# Mutating a minibinder against a Geoalkalibacter SprT-like protein

The target is the SprT-like domain-containing protein from Geoalkalibacter ferrihydriticus.

Target sequence: MTLIRDAAEAALEKARNHYGISEPAQVEIDFSLRGKMAGQAGWRLHKVGRKKRAGDFRLRVNLEAYLLNPQEMLTDTVPHEVAHLIVAARFGPGPKPHGPEWQEVMRACFGLTPQRTHCLPLTAARLVERRFIYTCKCREHRLTSIRHQRIRRGKSTYRCKTCGETLRFQDQLL

Starting binder sequence: MKIYIYAYPDFFIIIYIGDDGDEWYFILDYLGDVDDDDVDEVYDDREKYFKENGLDLDDVKKIIYI

Here is the predicted structure of the unmutated complex.
Amino acid sequence: MTLIRDAAEAALEKARNHYGISEPAQVEIDFSLRGKMAGQAGWRLHKVGRKKRAGDFRLRVNLEAYLLNPQEMLTDTVPHEVAHLIVAARFGPGPKPHGPEWQEVMRACFGLTPQRTHCLPLTAARLVERRFIYTCKCREHRLTSIRHQRIRRGKSTYRCKTCGETLRFQDQLL
Amino acid sequence: MKIYIYAYPDFFIIIYIGDDGDEWYFILDYLGDVDDDDVDEVYDDREKYFKENGLDLDDVKKIIYI
Repeated sequence: MTLIRDAAEAALEKARNHYGISEPAQVEIDFSLRGKMAGQAGWRLHKVGRKKRAGDFRLRVNLEAYLLNPQEMLTDTVPHEVAHLIVAARFGPGPKPHGPEWQEVMRACFGLTPQRTHCLPLTAARLVERRFIYTCKCREHRLTSIRHQRIRRGKSTYRCKTCGETLRFQDQLL
Repeated sequence: MKIYIYAYPDFFIIIYIGDDGDEWYFILDYLGDVDDDDVDEVYDDREKYFKENGLDLDDVKKIIYI
């Protein structure tokens, strides 16, 4: 996976130059992610005096997702994950993963629109049945059995992104 | 070992604290346009991720959903 390594090294070098930092100096890269996970950024926290610093940086990539969408993986997904490493190197564990610090790396350093999700087409997706109708004041929502059961068991509540209302169960389709 | 999971609709954080005090931090980001309506596949992937990496869900100390 030489191209993924090259894309990660290019993003790292760009960020190191942009911020005048030396870390991450090396990143362990592997291709072991599966399923719907696009990428993983990881690090160990080391005590240095009274502070914790990120080190032993790691990047994991979904090989199947790369083979389906190599250009978007190289130009968007890899920088997205590298941006997490840069925030960790600069600030340690405090910032929110997709917070202002991450957004600044994406926008100002990489020239990318900061999106919280990866815009990669999925393989022929497994059919996901959405038989449970929930409502808010603005529209219907179709939820899967897993979400419905989590609501029934009191484990979760869900809100409409548009109006903010908690979804209310209405009906089950066959 | 202590495992903490912070579960968001479009990504999750895993923190491992080993018995020797080593602390690892991971951010896992999801493929595609994962809308709130697709969250169940994200939860299935999280359980699959744990199984594939030999992690015991019973060791999880905290799960926070957003």

Every structure and outcome here is a computed view of the interface, not a laboratory measurement.

## Ile13Leu

For this binder, Ile13Leu was predicted to be binding-neutral. On the binder's second strand, isoleucine had rested against target Pro97, whereas leucine found no lasting partner. Binder Asp10 meanwhile traded contact with target Thr117 for a hydrogen bond to His98, which may have compensated. The starting design remained the current lead.

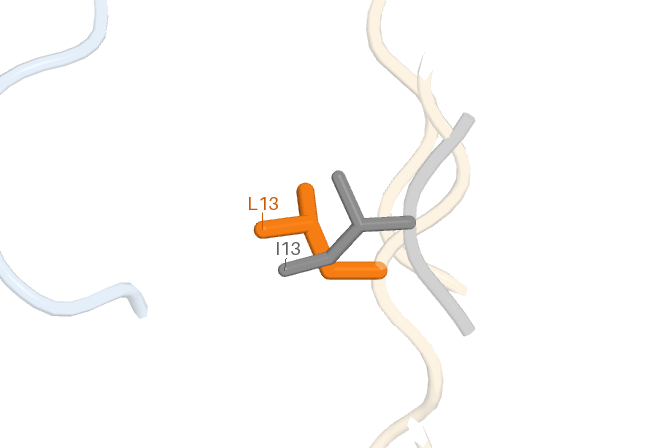
Ile13Leu, with the old side chain gray and the new one orange; target residues are blue in the close-ups, but none is near enough to appear here. Throughout, dashed lines are the polar contacts of just the one model drawn; the text counts only contacts that most of the models share.

## Val34Gly

In silico, the Val34Gly variant's affinity declined relative to the current lead. Neither residue at this binder loop position held a steady target contact. The pose shifted, however, and the binder's helix lost hydrogen bonds to target Thr144 and Arg147. Glycine may have loosened the loop leading into that helix, and the mutation was dropped.

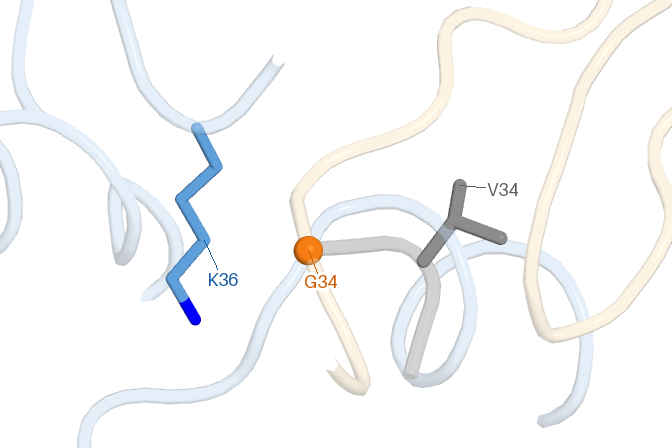
Val34Gly, shown with target Lys36.

## Gly32Glu

Variant Gly32Glu was predicted to be affinity-lowering and was set aside. The binder's loop glycine had made a backbone hydrogen bond with target His118. Glutamate lost it, the pose moved, and binder Asp10 lost its salt bridge to target Arg116. Glycine can adopt backbone angles that other residues resist, which this loop may have needed.

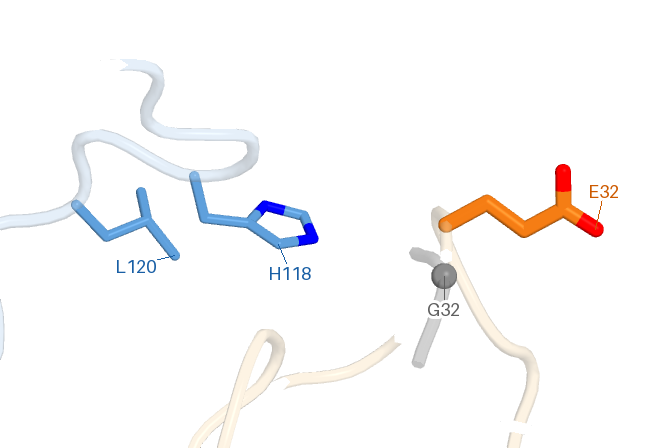
Gly32Glu, shown with target His118 and Leu120.

## Asp22Ser

With Asp22Ser in place, the binder was predicted to bind the target as before. Aspartate on the binder's third strand had formed a salt bridge with target Arg44, which the neutral serine only grazed. That charge pair evidently contributed little, as is common for salt bridges exposed to water. The current lead was unchanged.

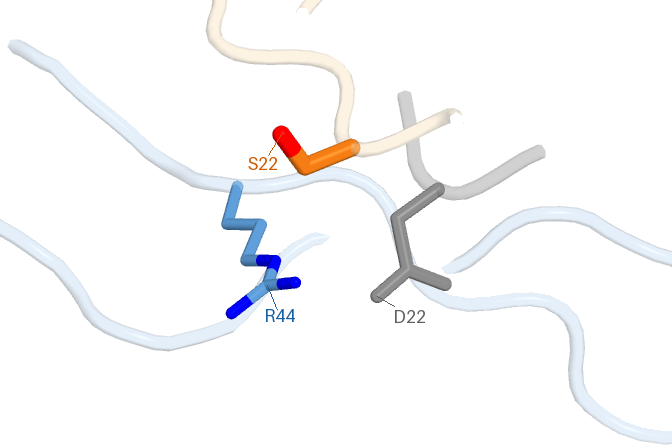
Ile-free close-up of Asp22Ser, shown with target Arg44.

## Ile27Val

Computed against the current lead, Ile27Val was negative for binding. Valine, also on the third strand, kept the backbone hydrogen bond with target Ala41 and the packing against His84 and Pro97, but no longer reached Trp43. Isoleucine's extra carbon probably supplied useful hydrophobic contact with that ring, and isoleucine stayed.

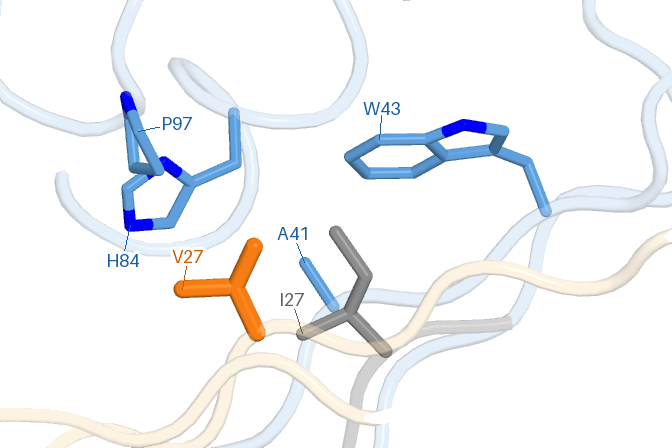
Ile27Val, shown with target Ala41, Trp43, His84 and Pro97.

## Asp29Met

For this binder, Asp29Met was predicted to hinder binding severely and was rejected. The third-strand aspartate had hydrogen-bonded to target His80, His84 and His98, while its backbone paired with Ala38 and Gly39. With methionine, the binder could not be placed reliably. Losing a carboxylate suited to the histidines apparently outweighed any relief of repulsion from nearby target Glu81.

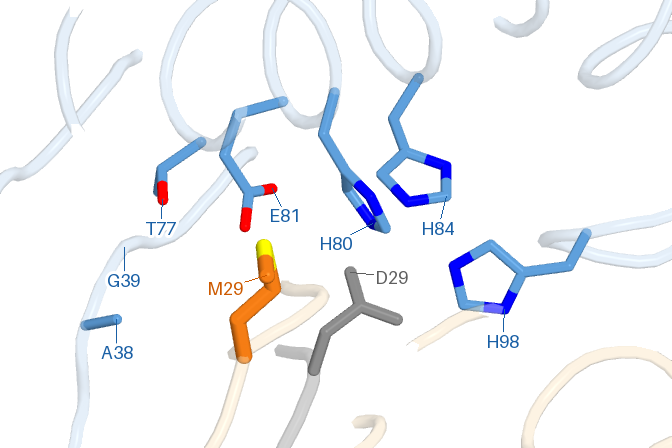
Asp29Met, shown with target residues including His80, Glu81, His84 and His98.

## Tyr49Leu

In silico, Tyr49Leu lowered affinity relative to the current lead. This tyrosine in the binder's helix had no persistent target contact, and leucine merely brushed target Lys155. The pose changed, and the helix lost hydrogen bonds to target Thr144 and Arg147. Tyrosine, which was retained, may have helped position the helix.

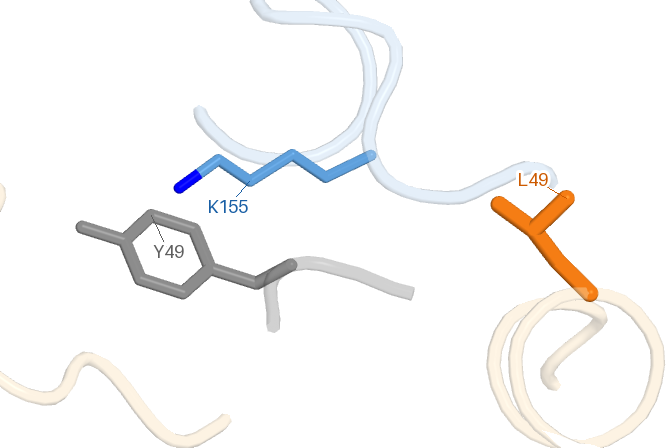
Tyr49Leu, shown with target Lys155.

## Asp29Tyr

Variant Asp29Tyr was predicted to be strongly affinity-lowering. As with methionine, the aspartate's hydrogen bonds to the target histidines gave way to an uncertain binding arrangement. Tyrosine can hydrogen-bond, but its bulky, neutral ring was probably a poor substitute for a compact carboxylate. It was not carried forward.

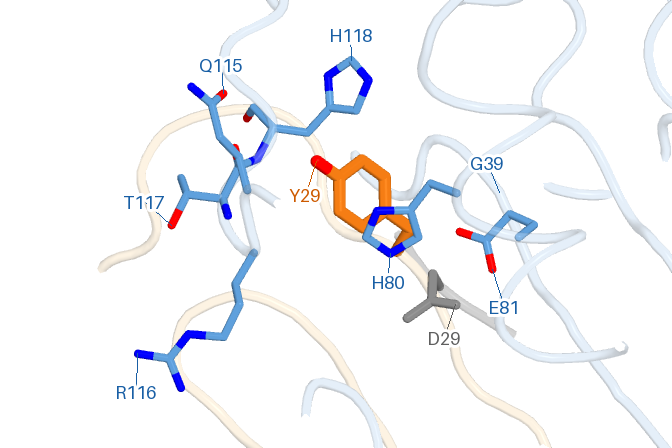
Asp29Tyr, shown with target residues including His80, Glu81 and His118.

## Asp40Glu

Once Asp40Glu was introduced, the binder was predicted to bind more tightly. In the binder's helix, aspartate had hydrogen-bonded to target Thr144 and lain against Ile146 and Arg147, whereas the longer glutamate kept only Ile146. Binder Asp33 gained a backbone hydrogen bond to target Lys36, while binder Gly32 lost its bond to His118. These exchanges did not clearly explain the gain. The variant became the current lead.

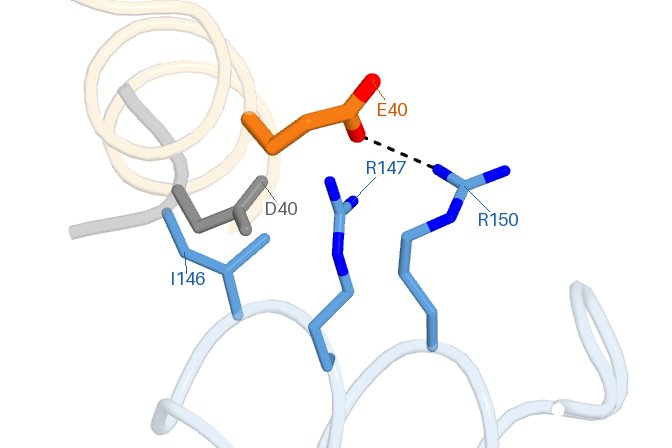
Asp40Glu, shown with target Ile146, Arg147 and Arg150.

## Leu31Phe

Computed against the current lead, Leu31Phe was strongly negative for binding and was discarded. In its binder loop, leucine had made a backbone hydrogen bond with target Lys36 and touched Ala38. Phenylalanine kept these and reached further, to target Met37, Ala65, His118 and Leu120. Yet the pose shifted, and binder Asp33 and Asp38 lost their hold on target Lys36. The ring may have won its extra contacts by displacing its neighbors.

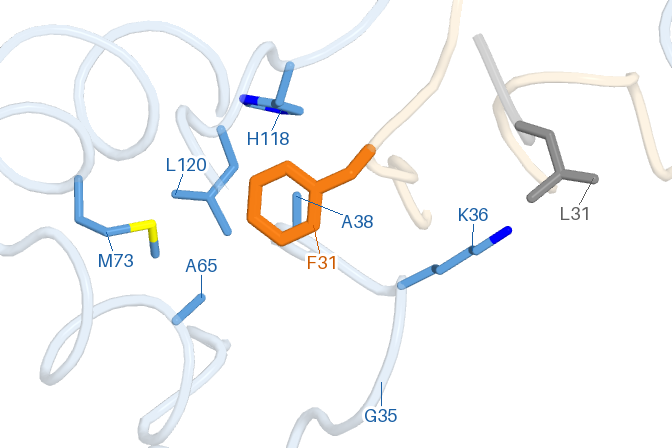
Leu31Phe, shown with target residues including Lys36, Ala38, His118 and Leu120.

## Phe11Val

For this binder, Phe11Val was predicted to hinder binding greatly. Both residues, on the binder's second strand, lay against target Pro97 and His98, but the pose moved with valine. The unchanged partners did not account for so large a loss, although a broad aromatic face plausibly covered those rings better. Phenylalanine was kept.

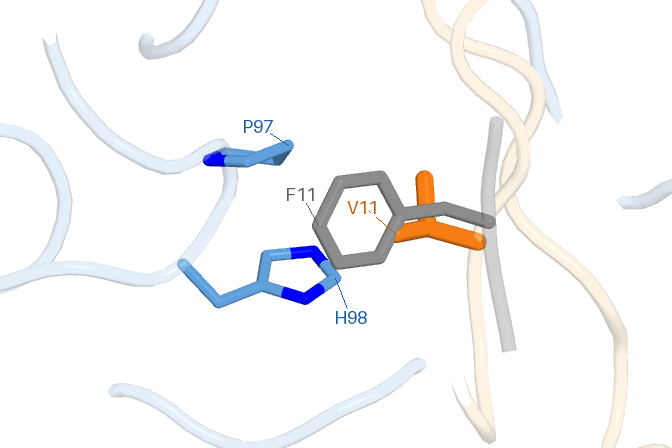
Phe11Val, shown with target Pro97 and His98.

## Asp29His

In silico, the Asp29His candidate's affinity fell far below that of the current lead. Like methionine and tyrosine, histidine left the binder without a dependable pose. All were larger than aspartate and lacked its negative charge, so size, charge or both could explain why the target's histidine cluster favored aspartate, which stayed.

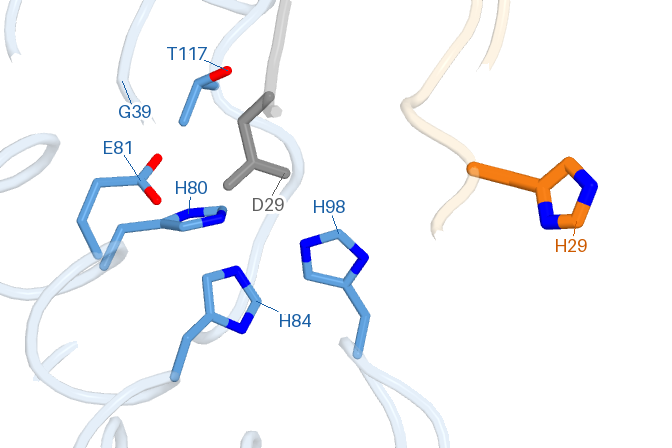
Asp29His, shown with target residues including His80, Glu81, His84 and His98.

## Asp45Asn

Variant Asp45Asn was predicted to be affinity-enhancing. Aspartate in the binder's helix had formed a salt bridge with target Arg34, while the neutral asparagine had no steady partner. The pose shifted, and the binder's first strand engaged the target, with Ile5 pairing its backbone with target Val128 and Tyr6 meeting Ala125. The benefit may have come from this rearrangement. The current lead now carried Asp40Glu/Asp45Asn.

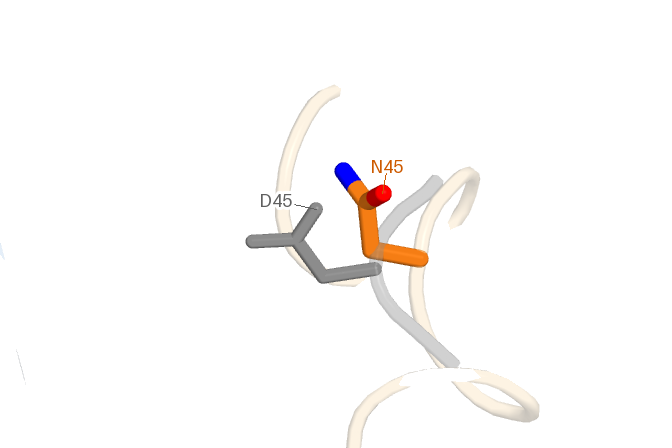
Asp45Asn, with no target residue close enough to be drawn.

## Ala7Gly

With Ala7Gly in place, the binder was predicted to bind more loosely. Alanine on the binder's first strand had made a backbone hydrogen bond with target Arg126. Glycine did not keep it, and binder Tyr6 lost contact with target Ala125. Glycine's flexibility tends to destabilize strands, which may have frayed this pairing. The mutation was not retained.

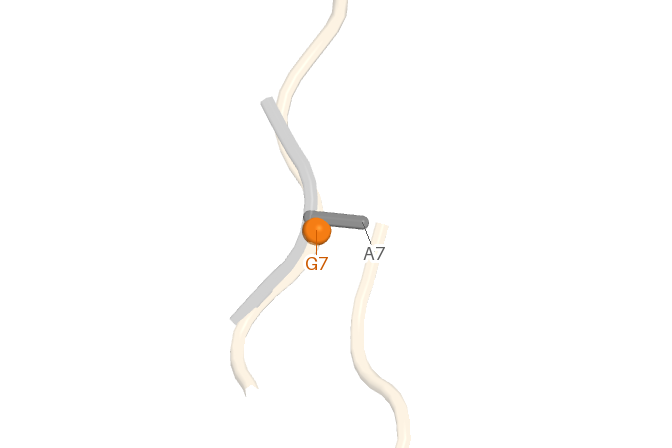
Ala7Gly, with no target residue near enough to appear.

## Val39Pro

Computed against the current lead, Val39Pro was strongly negative for binding. Valine in the binder's helix had nestled against target Val128 and Ile146, whereas proline only skimmed Arg147. The pose changed, and binder Ile5 lost its pairing with target Val128. Proline lacks a backbone amide hydrogen, so it may have distorted the helix as well as giving up hydrophobic contact. Valine stayed.

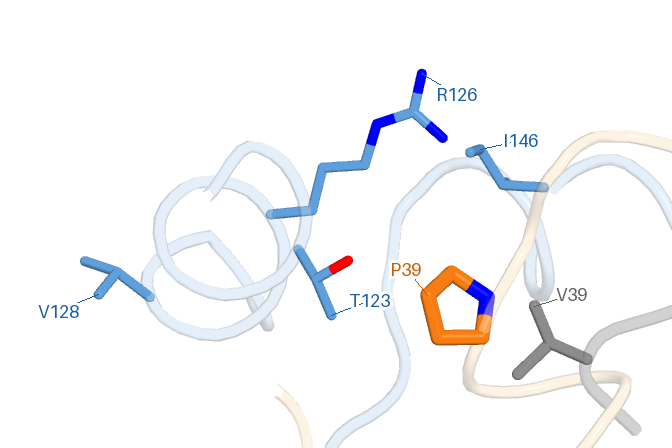
Val39Pro, shown with target Thr123, Arg126, Val128 and Ile146.

## Tyr6Met

For this binder, Tyr6Met was predicted to leave binding about the same. The first-strand tyrosine had touched target Leu122, Ala125 and Leu127, while methionine kept only Leu127. A flexible hydrophobic side chain seemed sufficient here, but it offered no advantage, and the current lead stood.

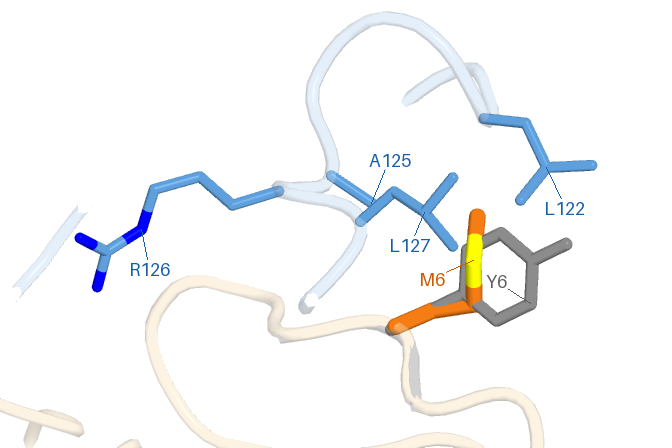
Tyr6Met, shown with target Leu122, Ala125, Arg126 and Leu127.

## Arg46Met

In silico, the Arg46Met variant's affinity improved over the current lead. Arginine in the binder's helix had no stable target contact, and methionine only lightly touched target Gln40 and Arg60. The pose shifted again: the first strand left target Val128 and Ala125, and binder Ala7 and Tyr8 met target Lys161. Removing a positive charge near target Arg60 may have eased repulsion and allowed this arrangement. The mutation joined the current lead.

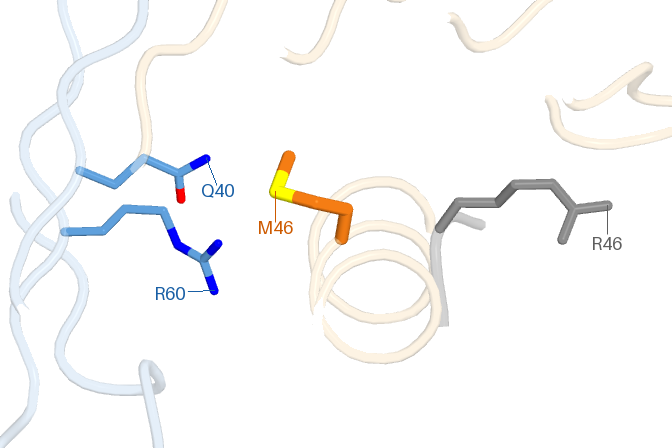
Arg46Met, shown with target Gln40 and Arg60.

## Tyr30Met

Variant Tyr30Met was predicted to be affinity-preserving. On the binder's third strand, methionine lay against target Lys36 and Met37 just as tyrosine had, suggesting that this contact did not require an aromatic ring. With no clear gain, tyrosine was kept.

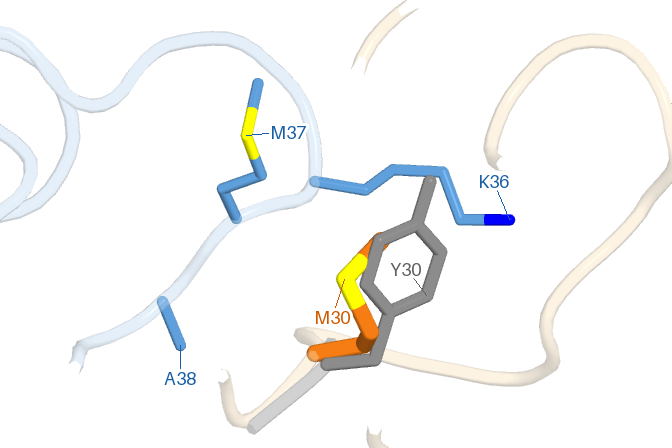
Tyr30Met, shown with target Lys36, Met37 and Ala38.

## The final design

The best design carried Asp40Glu/Asp45Asn/Arg46Met, all in the binder's helix. It was predicted to bind far better than the starting design, with a confidently modelled interface.

Final binder sequence: MKIYIYAYPDFFIIIYIGDDGDEWYFILDYLGDVDDDDVEEVYDNMEKYFKENGLDLDDVKKIIYI

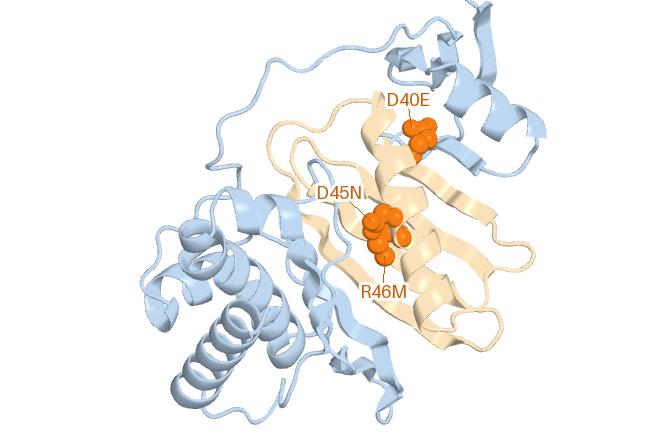
The whole final complex, with the target pale blue, the binder pale orange and the side chains that differ from the start as orange spheres.

## What this target wants from a binder

The predictions favor a binder whose third strand pairs through its backbone with the target stretch from Ala38 to Leu45. Binder position 29 prefers a compact, acidic aspartate facing target His80, His84 and His98. Beside it, the models favor isoleucine at binder position 27 to reach target Trp43, and phenylalanine at 11 to cover target Pro97 and His98. The following binder loop fared better with leucine at 31, glycine at 32 and valine at 34 than with the alternatives tried.

In the binder's helix, the predictions favor glutamate at 40 and neutral residues at 45 and 46, although these gains seem largely indirect. In the final model, binder Asn45 hydrogen-bonded to target Ser32 and Arg60, and binder Tyr49 to target Arg58. The binder's fourth strand, at Lys62, Ile64 and Ile66, also paired with target Thr157, Arg159 and Lys161, but no mutation tested that strand.

Binder positions 6, 13, 22 and 30 tolerated the substitutions tried. The predictions argue against larger, non-acidic residues at 29, an aromatic ring at 31, smaller side chains at 11, 27 or 49, glycine at 7 or 34, and proline at 39.